# Fitting a nanobody to an exposed strand among charged side chains

An exposed strand offers backbone hydrogen bonds, but water already satisfies them. A binder has to replace that water, cover the nonpolar side chains nearby and accommodate the surrounding charges. This was the problem posed by a site on PTS sugar transporter subunit IIB from Mediterraneibacter, where a strand lies between a charged loop and a helix.

Target sequence: MQGRPVKILIACGSGIATSTLAAQGVREICEERGIEAVIQKSNMSEVMSKASQVDIVFTTNMYREELPVPLMSVTALITGIGEEAVKKKCGDLLEEVASKI

Starting nanobody: EVQLQASGGGLVQAGGSLRLSCAASGRGFVAVVTAWFRQAPGKEREFVTAIYRIEGSTSYTDSVKGRFTISRDNAKNTVYLEMNSLKPEDTAVYYCATTNLVDVPDVSLEGSYGYWGQGTQVTVSS

The two are predicted to dock like this:
Amino acid sequence: MQGRPVKILIACGSGIATSTLAAQGVREICEERGIEAVIQKSNMSEVMSKASQVDIVFTTNMYREELPVPLMSVTALITGIGEEAVKKKCGDLLEEVASKI
Amino acid sequence: EVQLQASGGGLVQAGGSLRLSCAASGRGFVAVVTAWFRQAPGKEREFVTAIYRIEGSTSYTDSVKGRFTISRDNAKNTVYLEMNSLKPEDTAVYYCATTNLVDVPDVSLEGSYGYWGQGTQVTVSS
């Protein structure tokens, strides 16, 4: 199906706990979908410079600059508000990304 | 690098039909939202329609509703615009545009899109 693990960047503006929860949520979605992934974390100031080195970016903050890869907010995985819809969209997007690498 | 190729334009008589294609290329590229804009001579470029890759939802400007249909083929990274019942006022250069940002606040704004094709000319004679 996919030829290599999906490279995921998780970018957060908050403290370590928020980025850890976001990474865990994304990892769980990958496991549920059978997607192999490698997750790295960064702060929001590093997003532009690191985006070209990954396949997809997830943020816990609003980010509006165009990137060479998909970017999606996963704040709902932290807050729980709208979590089911975000999990579905995130998983569907990850499947699309995995199919194109 | 990401490239968008818009094609399918041409000359057609009023009441006729055309199908435009917007093909995205680039290894690993996933166009999250794709839109068509058009620019008639002497006019500002205006929004025509958009489609979301994942959900498949669509948006249309009022003047084309019922006449134009946007669709996608995600496997080919291609978006289509079926234009029926064409009118002389549809004459324009049609541009496709994409963004990788999932959380687009307004798909009708040119500023929402970071990648643009070169455009394809549609001419509708009366």

Every structure and binding outcome described here was computed rather than measured. Residues are numbered sequentially along each chain, without an antibody numbering scheme.

In the starting model, the nanobody's CDR3 loop paired with the strand and touched the target's loop, while CDR1 and CDR2 met the helix. Each round mutated the working design, meaning the best so far, and only improvements were carried forward.

## Round 1: Val30Tyr + Ile54Tyr

With Val30Tyr + Ile54Tyr, the variant was predicted to bind far worse than the working design. In CDR1, Val30 had rested on target Pro70, Val97 and Lys100, while Ile54 in CDR2 lay against target Asp92, Leu93 and Glu96. The variant could not be placed reliably, perhaps because two aromatic rings were too bulky here.

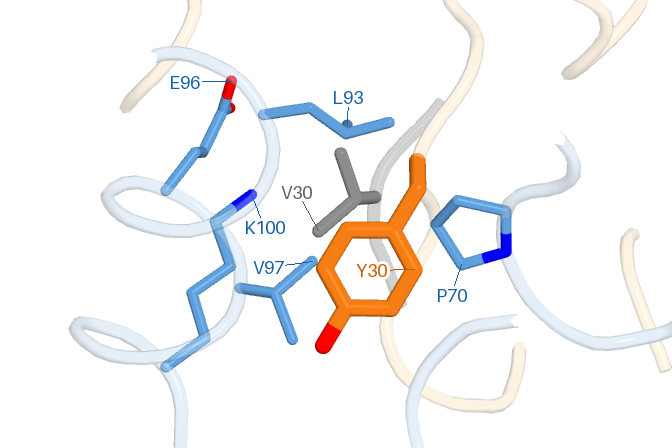
Val30Tyr, with the old side chain gray, the new one orange and target residues, including Pro70, Val97 and Lys100, blue. In every panel, a dashed line is a polar contact in that particular model; the text counts only contacts that most of the models share.

## Round 2: Ile54Val

Predicted binding strength for Ile54Val was far lower than for the working design, and no convincing complex emerged. Valine keeps isoleucine's branching but has one carbon fewer, which suggests that reach toward the target helix mattered.

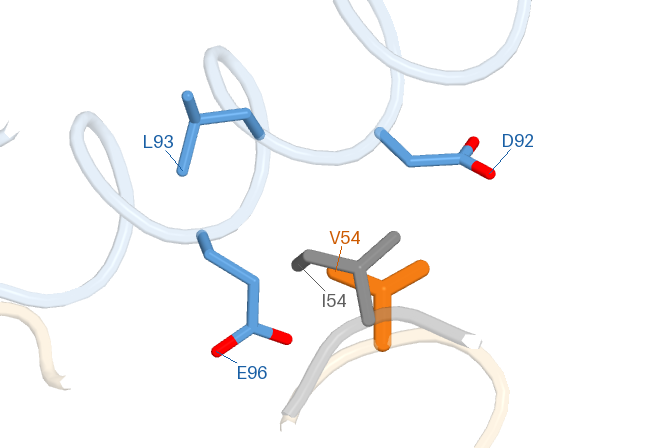
Ile54Val laid onto the earlier pose, beside target Asp92, Leu93 and Glu96.

## Round 3: Asp103Ile

For Asp103Ile, the computed change in binding was a large decrease. Asp103 in CDR3 had hydrogen-bonded to the backbone of target Ser73. Isoleucine's side chain cannot do that, a plausible explanation, although the variant's placement was too uncertain to check.

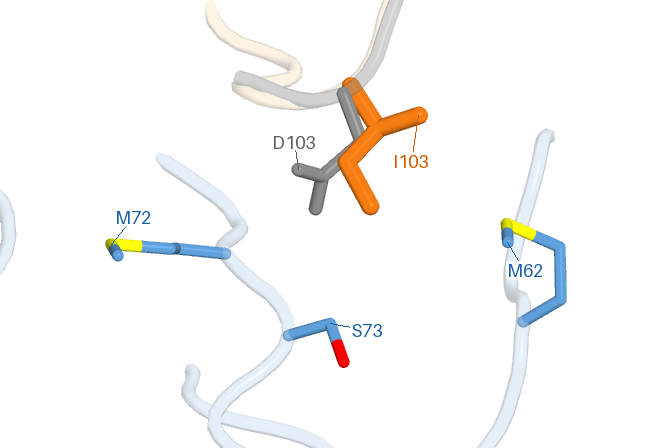
Asp103Ile laid onto the earlier pose, near target Met62, Met72 and Ser73.

## Round 4: Arg27Trp

The modelled verdict on Arg27Trp was strongly detrimental, with no dependable binding geometry. Arg27 in CDR1 had sat near target Arg4, so removing its positive charge might have relieved repulsion. That contact did not explain the loss.

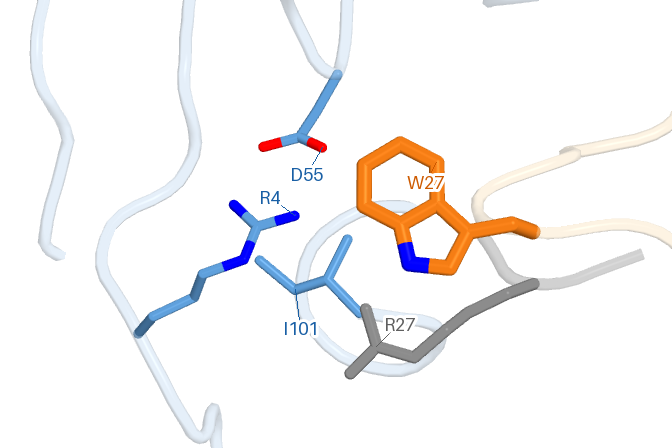
Arg27Trp laid onto the earlier pose, near target Arg4, Asp55 and Ile101.

## Round 5: Asn100Asp + Asp103Ser

Asn100Asp + Asp103Ser severely impaired predicted binding and left the pose unresolved. Asn100 in CDR3 had hydrogen-bonded to target Glu66, Leu67 and Leu71. Aspartate may have been repelled by that glutamate, or serine may have lost the bond to target Ser73.

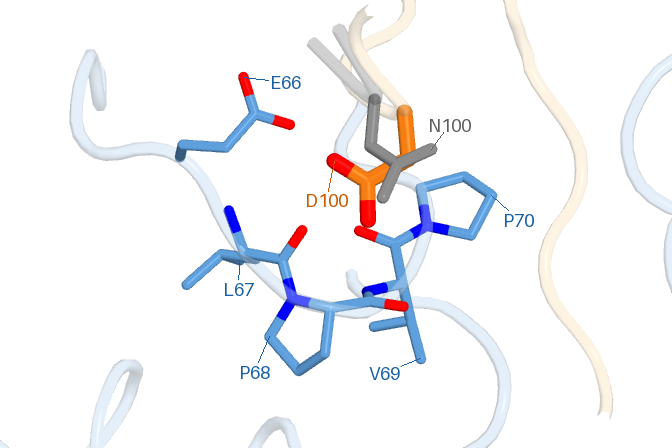
Asn100Asp laid onto the earlier pose, along target Glu66 through Pro70.

## Round 6: Gly114Gln + Tyr115Phe

Against Gly114Gln + Tyr115Phe, the working design was expected to remain much the better binder. Both CDR3 residues had touched target Glu66, and Tyr115 had hydrogen-bonded to the backbone of target Leu67. Added bulk and a missing hydroxyl were both possible causes, but there was no trustworthy pose to inspect.

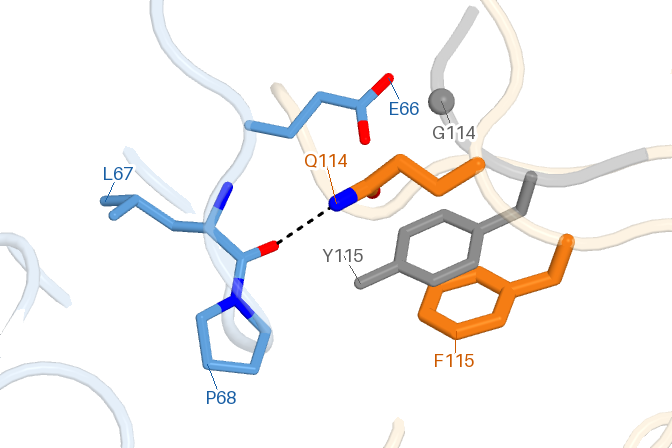
Gly114Gln + Tyr115Phe beside target Glu66, Leu67 and Pro68.

## Round 7: Ile54Tyr + Thr99Asn

Modelled binding for Ile54Tyr + Thr99Asn seemed far weaker, with no settled arrangement. Tyrosine may have crowded the target helix, or asparagine may have disrupted the hydrogen bond from CDR3's Thr99 to target Glu66.

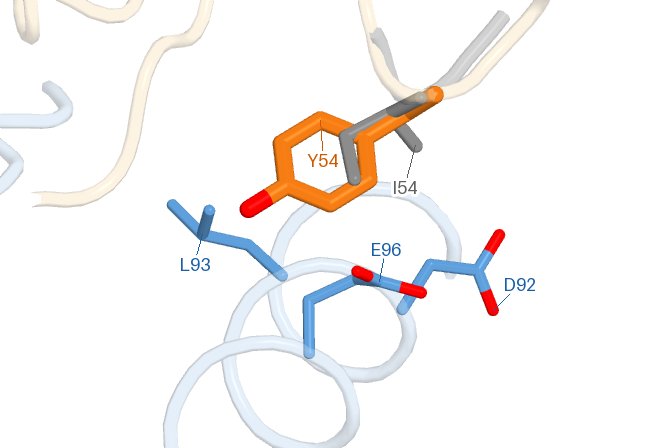
Ile54Tyr laid onto the earlier pose, against target Asp92, Leu93 and Glu96.

## Round 8: Asn100Arg

Asn100Arg produced a decrease in predicted binding. Arginine kept the backbone bonds to target Glu66 and Leu71, but swapped a hydrogen bond to target Leu67's backbone for one to Pro68's, and also leaned on that proline. Its length or charge may have suited this spot poorly.

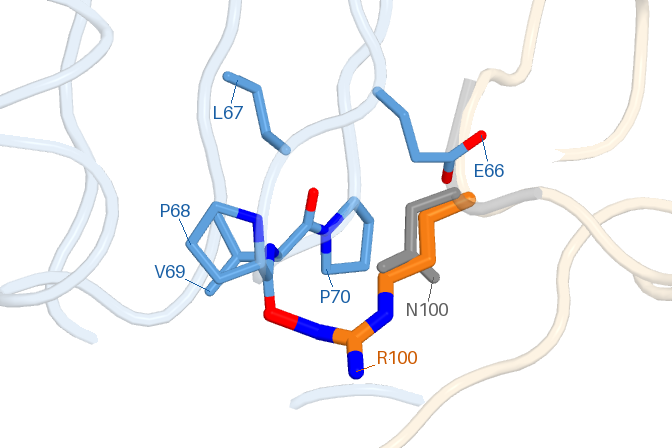
Asn100Arg along target Glu66 through Pro70.

## Round 9: Leu101Ile

The computed verdict on Leu101Ile was beneficial, and it entered the working design. This CDR3 leucine had touched target Arg64, Glu65 and Leu71, whereas isoleucine retained only the first two. The contacts did not explain the gain, though branching close to the backbone may have favored an extended, strand-like shape.

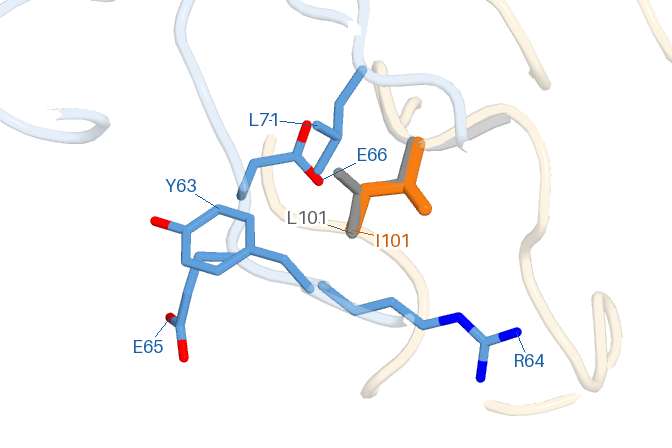
Leu101Ile among target residues including Arg64, Glu65 and Leu71.

## Round 10: Gly114Ala

Gly114Ala hardly moved predicted binding and was not kept. Packing against target Glu66 replaced a backbone hydrogen bond to it. Elsewhere, binder Ile54 gained contact with target Lys89, binder Ile101 shifted from target Glu65 to Glu66, and binder Tyr115 lost its bond to target Leu67. These changes may have cancelled out.

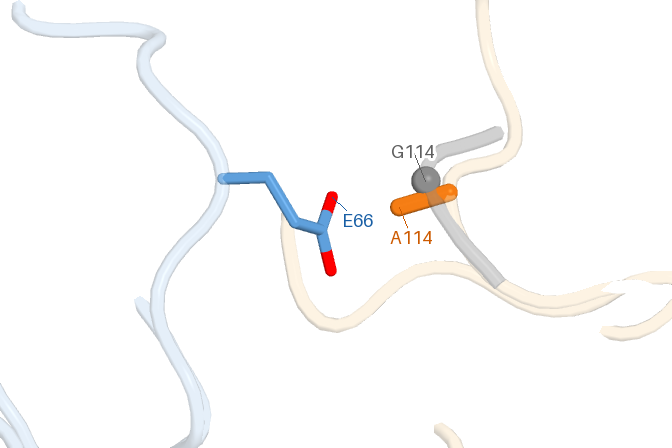
Gly114Ala beside target Glu66.

## Round 11: Asn100Gln + Val107Pro

With Asn100Gln + Val107Pro, the variant was predicted to outperform the working design, and both mutations were kept. Glutamine, one carbon longer, bonded to the backbone of target Pro68 instead of Leu67 while preserving the strand pairing. Neighboring contacts shifted too, with binder Val30 leaving target Val97 and binder Ile54 trading target Glu96 for Lys89. Binder position 107 made no steady contact before or after, but proline may have stiffened CDR3, so neither mutation could take sole credit.

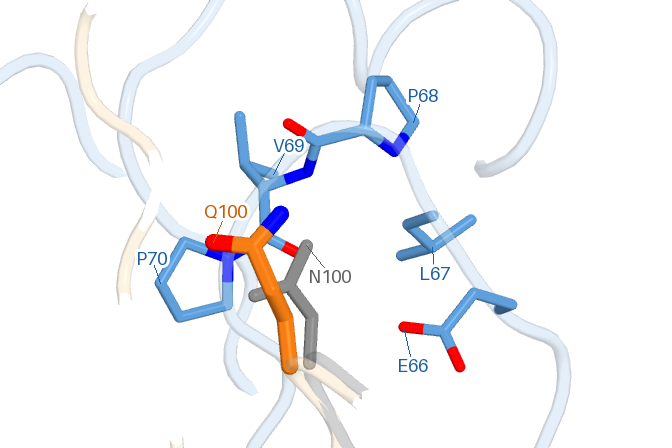
Asn100Gln along target Glu66 through Pro70.

## Round 12: Thr98Leu + Ile101Arg

Computed binding strength for Thr98Leu + Ile101Arg seemed level with the working design, which stayed unchanged. In CDR3, position 98 only grazed target Glu66 either way. Arg101 lost contact with that glutamate but still lay against target Arg64 and Leu71, its hydrocarbon stem perhaps standing in for isoleucine.

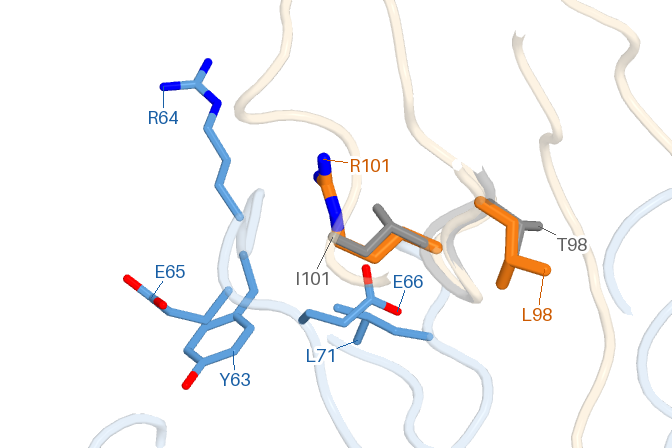
Thr98Leu + Ile101Arg near target residues including Arg64, Glu66 and Leu71.

## Round 13: Ile54Leu + Val102Ile

For Ile54Leu + Val102Ile, the predicted change in binding was a decrease. Leu54 still touched target Lys89, Asp92 and Leu93. In CDR3, Ile102 kept valine's backbone bond to target Leu71 and its packing against Met72 and Lys89. With the partners unchanged, side-chain shape was a possible cause.

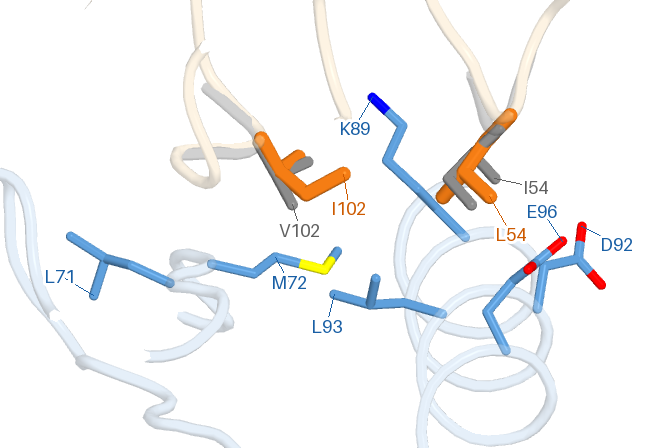
Ile54Leu + Val102Ile near target residues including Met72, Lys89 and Leu93.

## Round 14: Val102Tyr

The modelled verdict on Val102Tyr was detrimental. Tyrosine preserved the contacts with target Leu71, Met72 and Lys89, so its ring found no new partner and may have fitted less comfortably than compact valine.

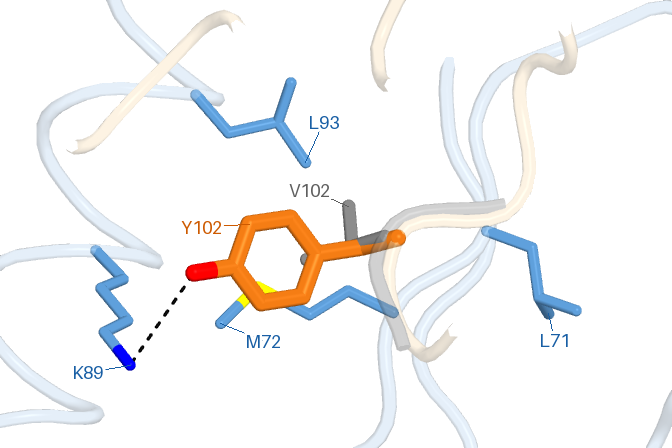
Val102Tyr beside target Leu71, Met72, Lys89 and Leu93.

## Round 15: Ile54His + Val102Ile

Ile54His + Val102Ile sharply impaired predicted binding and gave no credible complex. Round 13 had shared Val102Ile and lost less, which suggests that histidine's polar ring suited the patch around target Leu93 even less than leucine did.

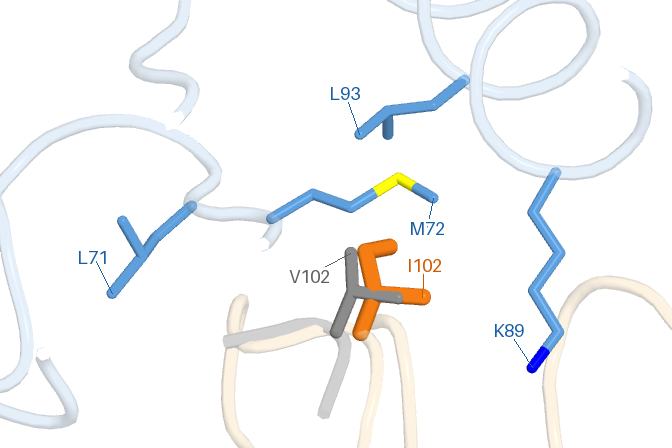
Val102Ile beside target Leu71, Met72, Lys89 and Leu93.

## Round 16: Gly28Thr + Gly114Ala

With Gly28Thr + Gly114Ala, the variant was expected to bind better than the working design, and replaced it. In CDR1, Gly28 had brushed target Lys100, and threonine also brushed target Ile101. Ala114 again exchanged a hydrogen bond to target Glu66 for packing. Replacing two glycines may have reduced loop flexibility. Alanine alone had been neutral, but in an earlier design, so the credit remained unassigned.

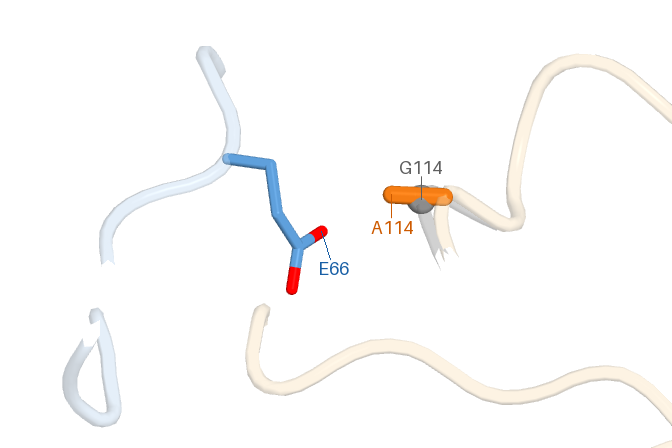
Gly114Ala against target Glu66.

## Round 17: Thr28Gly + Gln100Gly

Predicted binding strength for Thr28Gly + Gln100Gly was far lower, with no reliable pose, and the working design stood. Glycine had been tolerated at binder position 28, so the likelier cause was losing the glutamine that lay along target Pro68, Val69 and Pro70.

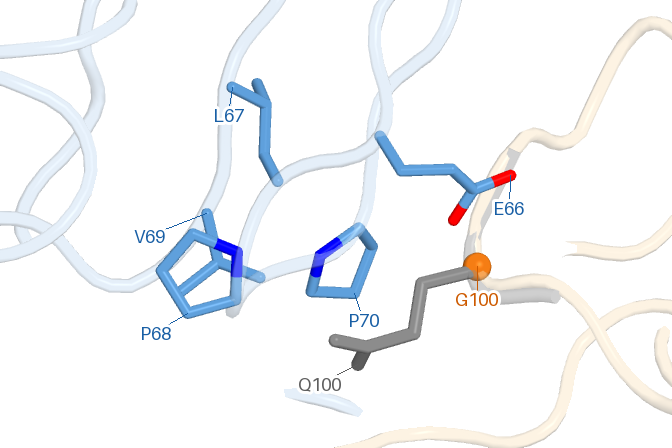
Gln100Gly along target Glu66 through Pro70.

## What this target wants from a binder

The best design came from round 16 and was predicted to bind far better than the start, with a confidently modelled interface. It carried Gly28Thr + Asn100Gln + Leu101Ile + Val107Pro + Gly114Ala.

Final nanobody: EVQLQASGGGLVQAGGSLRLSCAASGRTFVAVVTAWFRQAPGKEREFVTAIYRIEGSTSYTDSVKGRFTISRDNAKNTVYLEMNSLKPEDTAVYYCATTQIVDVPDPSLEGSYAYWGQGTQVTVSS

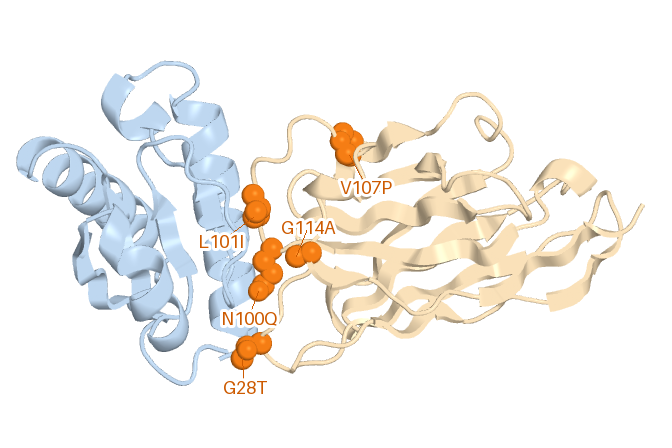
The final complex, with the target pale blue, the binder pale orange and side chains that differ from the start as orange spheres.

The predictions favor a CDR3 whose backbone pairs with target Leu71 through binder positions 100 and 102. They favor a neutral amide at 100, isoleucine over leucine at 101, compact valine at 102, and aspartate at 103 to bond with target Ser73. Against the target helix, isoleucine was the preferred residue at binder position 54.

The final model also had binder Val30 on target Pro70, binder Thr99, Ala114 and Tyr115 around target Glu66, and salt bridges from binder Arg53 and Glu55 to target Glu96 and Lys89, respectively. Those bridges were never tested by mutation.

On the binder, the predictions argue against shortening Ile54, making Asp103 nonpolar, or placing tryptophan at 27, arginine at 100 or tyrosine at 102. Overall, they favor modest changes of shape that preserve the strand pairing, and no variant with a newly introduced aromatic side chain came out ahead.